# Design review: a minibinder against Cmr5

Target, the CRISPR type III-B/RAMP module-associated protein Cmr5 from a Nitrososphaeria archaeon: MLRVVVLNVLEDAEIGREAFSIINLVREKYRGESGYVESVRSRCRQLYGYLFRAGILSTIAYVYAKGGESLVKTAFRWMTIQSNLPPRGKEEDVGYAIYAASLCRLLEKIGFPTDEASLGKVIEALTLDPAATMILEEQSLRFARWLKRFAEALLSPE

Starting binder, 86 residues: GKLTKKEEDVANARKVLKEFIPVARRISGQVYDQYLAQGYSPEEAKALTKGYYVFLFRKIVRLFVSEGIPAEDLEDLDEELVRLLS

The site was mostly helical. The target's Tyr50, Ala54, Leu57, Ser58, Ala61, Tyr62 and Ala65 formed one side, and its stretch from Leu119 to Pro130 the other, with the binder's helices 1 and 2 lying across them. All structures and binding outcomes here were computed, and none came from an assay. Each design was compared with the parent, meaning the best design up to that point.

## Around the target's Thr127 and Leu128

The first design combined V31Q and K59Q, and predicted binding was much weaker. Binder position 31 only grazed the target near Leu128 with either side chain. At position 59, glutamine lost the backbone hydrogen bond to the target's Ser58, while the binder's Glu19 slipped off target Gly120 and Ile123. Neither substitution was tested alone, and both were dropped.

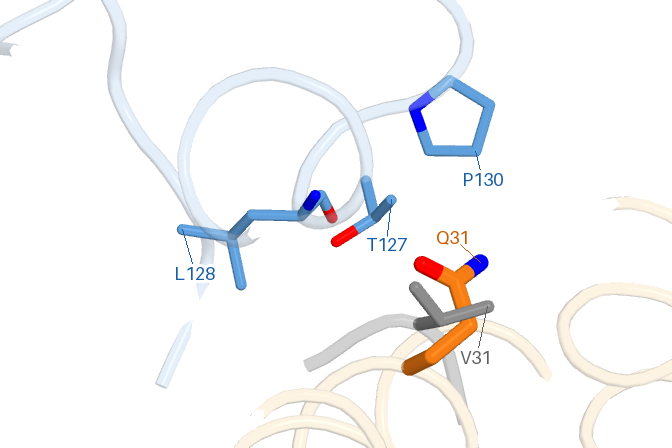
V31Q beside target Thr127, Leu128 and Pro130, with the old side chain gray, the new one orange and target residues blue. Here and below, any dashes link polar atoms that lie close in one sampled model; the text counts only contacts that most of the models share.

Y53K with L56I was strongly disfavored by the calculation. The binder's Tyr53 had hydrogen-bonded to the backbone of target Thr127, whereas lysine found no lasting partner. Isoleucine at 56 still touched Thr127 but lost the target's Leu57, perhaps because it branches closer to the backbone than leucine. The parent was kept.

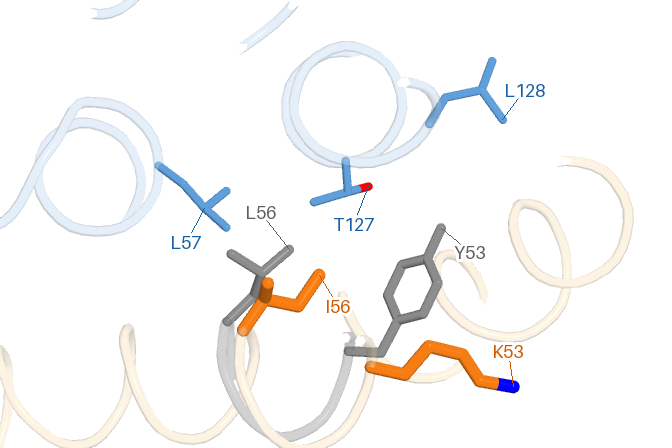
L56I and Y53K with target Leu57, Thr127 and Leu128.

## Outside the contact surface

P22R with S28A gave higher predicted affinity and became the parent. Neither position held a steady target contact, before or after. Removing a proline and adding an alanine both generally favor helices, so helix 1 may have been steadied. The binder's Val31 settled against target Leu128, although its Ile27 and Tyr53 lost their interactions with target Thr127.

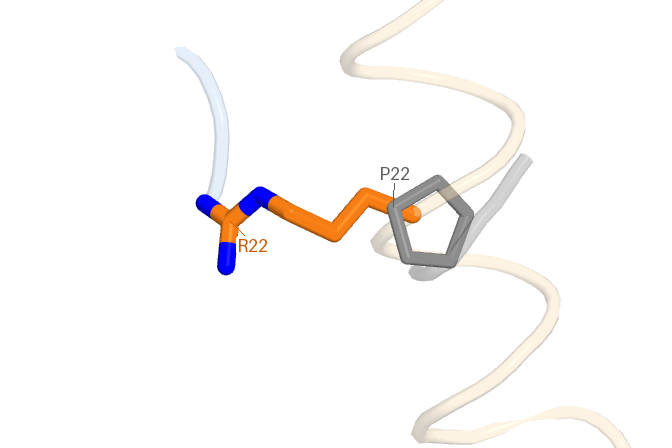
P22R, with no target residue near enough to be drawn.

The predicted effect of E72K with L74F was positive, and both were carried forward. These helix 3 positions stayed clear of the target. Elsewhere, the binder's Asp9 gained a salt bridge to target Lys66, its Val31 reached target Pro130, and its Lys59 rested against target Ala54. The benefit was presumably indirect, and its source was unclear.

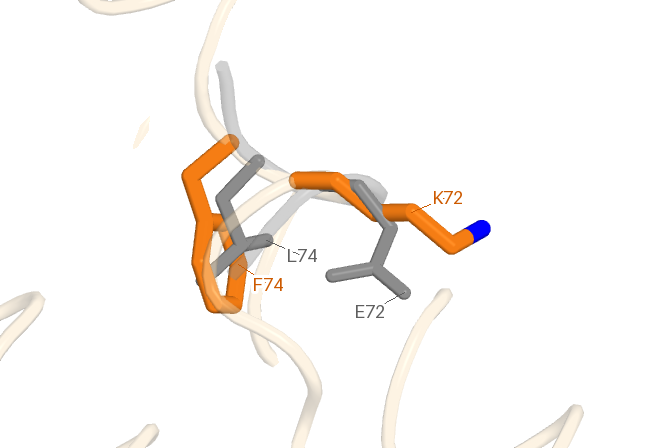
E72K and L74F, with no target residue within drawing range.

## From the target's Ala65 to Pro130

N12R with E19Q left predicted affinity essentially unchanged, so the parent stayed. The binder's Asn12 had hydrogen-bonded to the backbone of target Ala65. Arginine bonded to the target's Lys66 backbone instead and added a salt bridge to its Asp93, with no net benefit. Glutamine at 19 covered target Leu119, Gly120 and Ile123 as glutamate had, suggesting that the charge was dispensable.

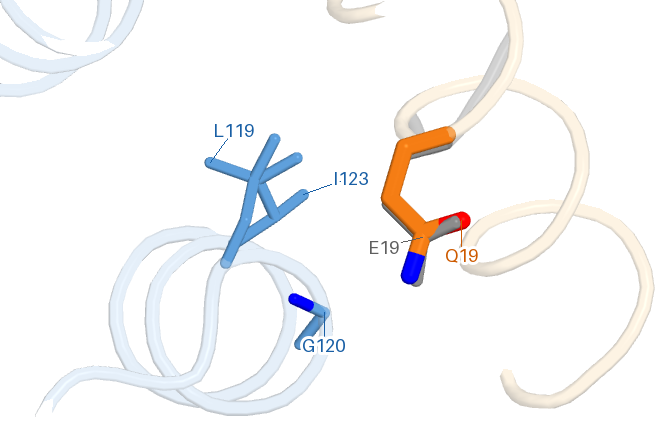
E19Q against target Leu119, Gly120 and Ile123.

Predicted binding was weaker with N12F and L56F, which were discarded. Phenylalanine at 12 lay against target Ala65 but could not make the side-chain hydrogen bond, and the binder's Asp9 lost its salt bridge. Phenylalanine at 56 kept target Leu57 but lost Thr127, the reverse of isoleucine. Leucine's shape apparently suited spanning both.

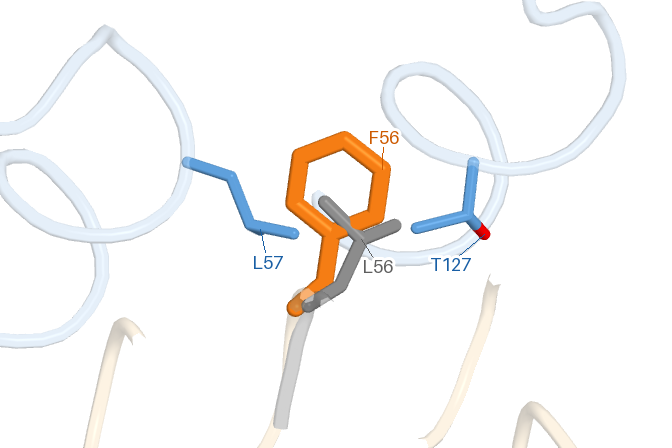
L56F with target Leu57 and Thr127.

Y52F with Y53N was disfavored by the calculation and was not kept. Phenylalanine at 52 preserved the packing against target Thr127 and Pro130, but lacked the hydroxyl for bonding to the Thr127 backbone. Position 53 only brushed Thr127 before and after, so any cost there was not evident from its target contacts.

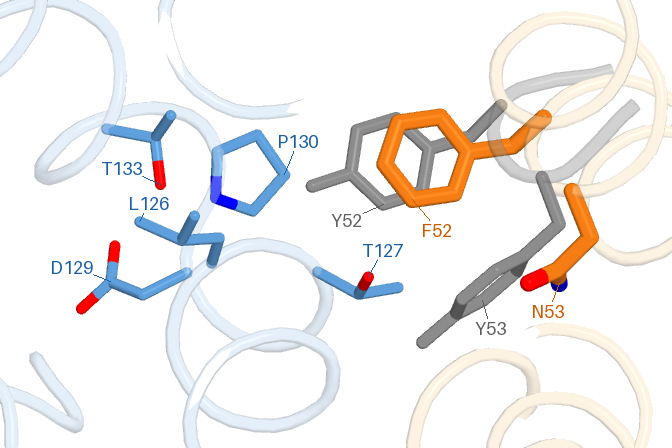
Y52F and Y53N near target Leu126, Thr127, Asp129, Pro130 and Thr133.

## The target's Tyr50 patch and the interface rim

For V23T with L63E, predicted affinity was lower, and the parent was retained. Threonine at 23 lost contact with target Gly120. The binder's Leu63 had nestled among target Tyr50, Ala54, Ser58 and Tyr62; glutamate kept only Ala54 and formed a salt bridge with target Arg53. The ion pair may have been poor compensation for nonpolar packing against the aromatic rings.

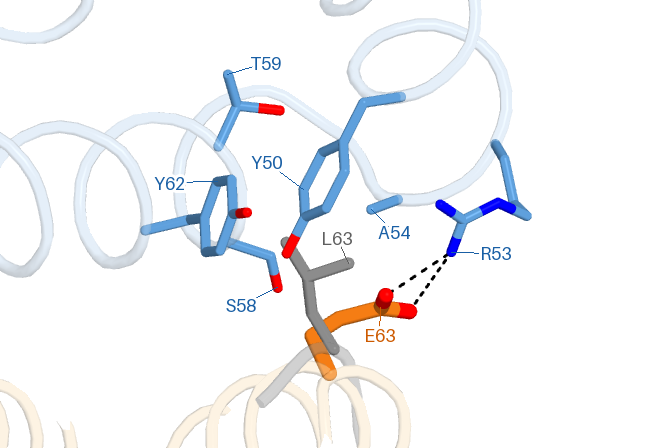
L63E among target Tyr50, Arg53, Ala54, Ser58, Thr59 and Tyr62.

K5E with V31L had a roughly neutral predicted effect and was not adopted. The binder's Lys5 had sat near the like-charged target Lys66. Glutamate paired with target Lys90 but approached target Glu92, trading one possible repulsion for another. Leucine at 31 kept target Pro130 and gave up Leu128.

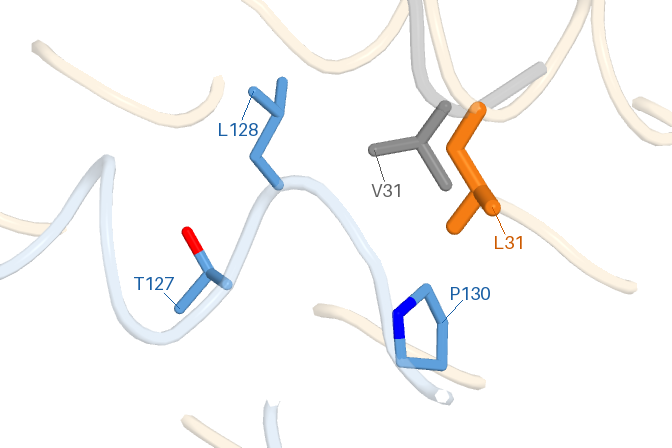
V31L beside target Thr127, Leu128 and Pro130.

When K5E was paired with K59L, the predicted effect was negative, and the parent stayed. Glutamate now only skimmed target Lys90. Leucine at 59 lost lysine's packing against target Ala54, although its backbone bonded to target Ser58. Since K5E had been tolerated in the previous design, K59L seemed the likelier cause.

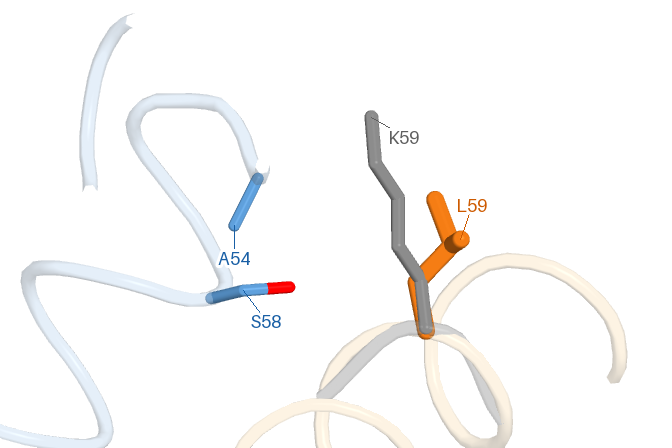
K59L with target Ala54 and Ser58.

Predicted binding was about the same with R26N and L63M, and neither was carried forward. Asparagine at 26 lost the salt bridge to target Glu124, suggesting that this pairing was not essential. Methionine at 63 lost target Ala54 but, unlike glutamate, kept Tyr50, Ser58 and Tyr62, consistent with a preference for a nonpolar side chain.

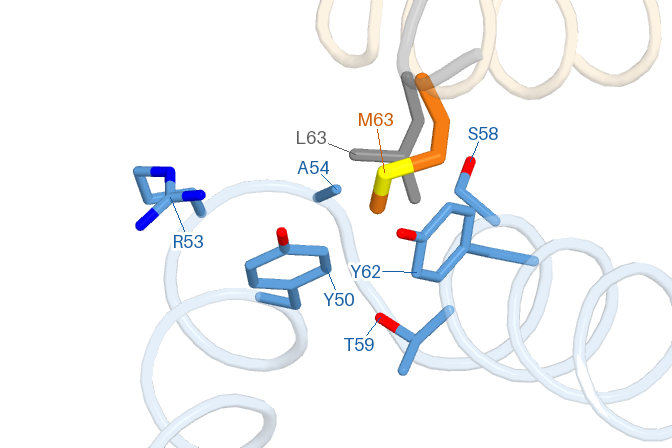
L63M among target Tyr50, Arg53, Ala54, Ser58, Thr59 and Tyr62.

## The surface around the target's Ala61 and Ile123

V16Y with K59Q gave much lower predicted affinity and was set aside. The binder's Val16 had fitted among target Ala61, Tyr64, Ala65 and Leu119. Tyrosine reached target Ile123 but left Ala65, and glutamine at 59 lost target Ala54. The ring may have been too bulky, though K59Q had also been present in an earlier large drop.

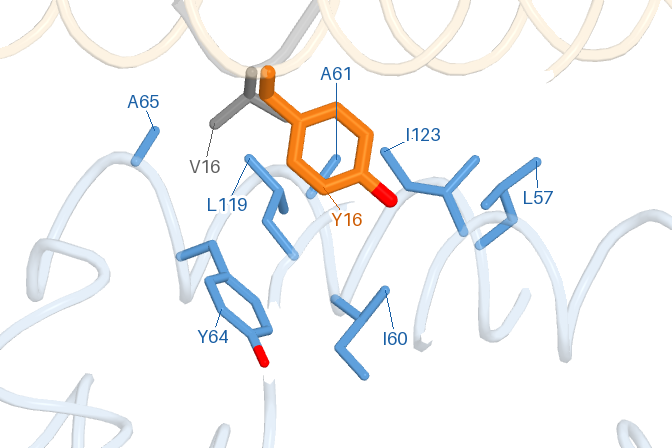
V16Y among target Leu57, Ile60, Ala61, Tyr64, Ala65, Leu119 and Ile123.

V16W with K59H was also heavily disfavored by the calculation and was dropped. Tryptophan extended to the target's Ile60 and Ile123 and again left Ala65, while the binder's own Ile60 came off target Ala61. Histidine at 59 hydrogen-bonded to the target's Ala54 backbone in place of packing there. New salt bridges, from binder Lys5 to target Asp93 and binder Lys15 to target Glu69, did not rescue a fit that bulk may have distorted.

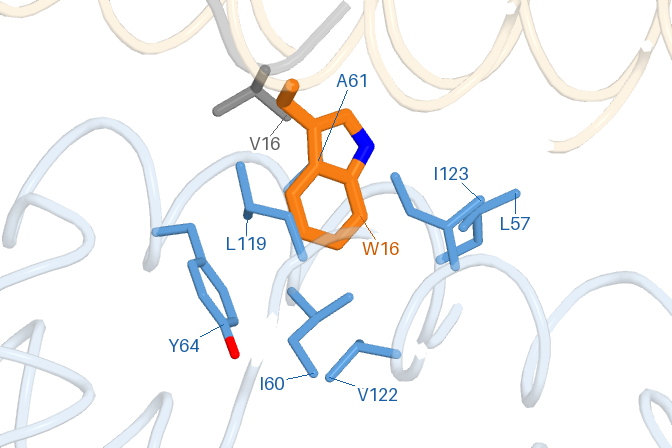
V16W among target Leu57, Ile60, Ala61, Tyr64, Leu119, Val122 and Ile123.

The calculation gave weaker predicted binding for V23H with K59R, leaving the parent in place. Histidine at 23 gained a hydrogen bond to target Thr127 but, like threonine, lost Gly120, a flat spot that probably suited compact, nonpolar valine. Arginine at 59 kept the packing against target Ala54 and bonded to its backbone, so its contacts did not explain the decline.

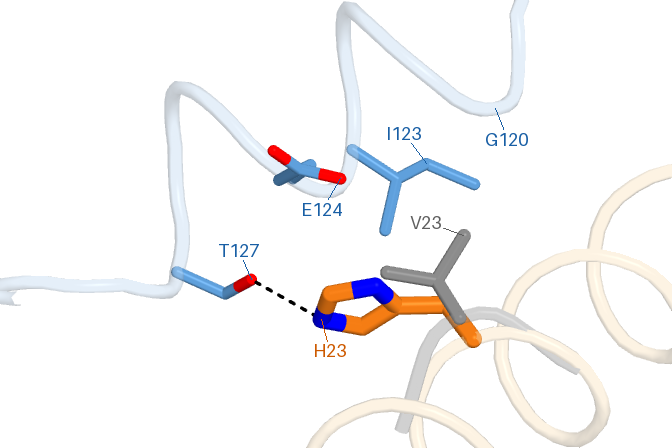
V23H with target Gly120, Ile123, Glu124 and Thr127.

## The flanking tyrosine contacts

E19S with Y52L made little difference to predicted affinity and was not adopted. Serine at 19 retained only target Leu119. Leucine at 52 kept target Pro130 but lost Thr127, which the binder's Tyr53 now touched and hydrogen-bonded. That handover, absent with Y52F and Y53N, may explain why losing Tyr52 was tolerated here.

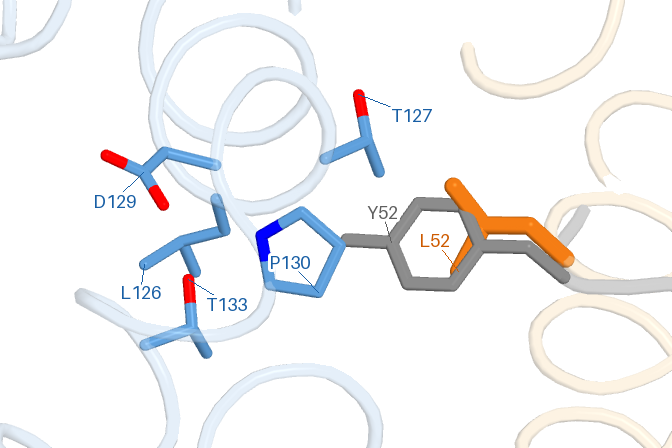
Y52L near target Leu126, Thr127, Asp129, Pro130 and Thr133.

With F20I and E67S, the predicted effect was strongly negative, and the parent was kept. Isoleucine at 20 still met target Ile123, as phenylalanine had. Serine at 67 lost glutamate's hydrogen bonds to the target's Tyr50 and Tyr62, retaining only some packing against Tyr62. Those bonds were the most visible loss, but the binder's Leu56 and Ile60 also shed contacts, and the smaller residue at 20 may have contributed.

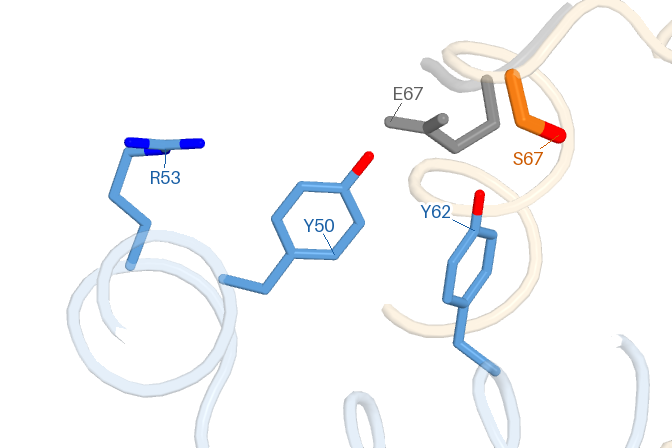
E67S with target Tyr50, Arg53 and Tyr62.

## The complex as a whole

The best design carried P22R, S28A, E72K and L74F. Its predicted binding was much stronger than that of the starting binder, and its interface was modelled with confidence.

Final sequence: GKLTKKEEDVANARKVLKEFIRVARRIAGQVYDQYLAQGYSPEEAKALTKGYYVFLFRKIVRLFVSEGIPAKDFEDLDEELVRLLS

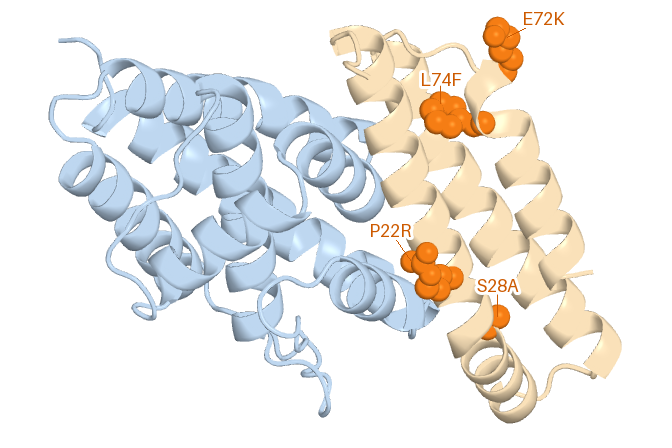
The whole final complex, with the target pale blue, the binder pale orange and the side chains that differ from the start as orange spheres.

All the retained substitutions lay outside the contact surface. Because substitutions came in pairs, preferences at single positions remained inferences.

The predictions favored a closely fitted nonpolar center: compact valines at binder positions 16 and 23, Leu56 spanning target Leu57 and Thr127, and leucine or methionine at 63 against the target's tyrosines. The binder's Phe20, Ile60 and Phe64 completed that surface, though the last two were never varied. Around it, the predictions favored Glu67 bonding to target Tyr50 and Tyr62, and a tyrosine at 52 or 53 bonding to target Thr127. Lysine at 59 appeared worth keeping, since every design that replaced it was disfavored.

Binder positions 5, 19 and 26 looked more permissive, and extra salt bridges at the rim brought no evident predicted gain. The calculations argued against aromatic bulk at 16, polar side chains at 23, a charge at 63 and a short side chain at 67. They favored preserving the existing contacts while refining the helices that support them.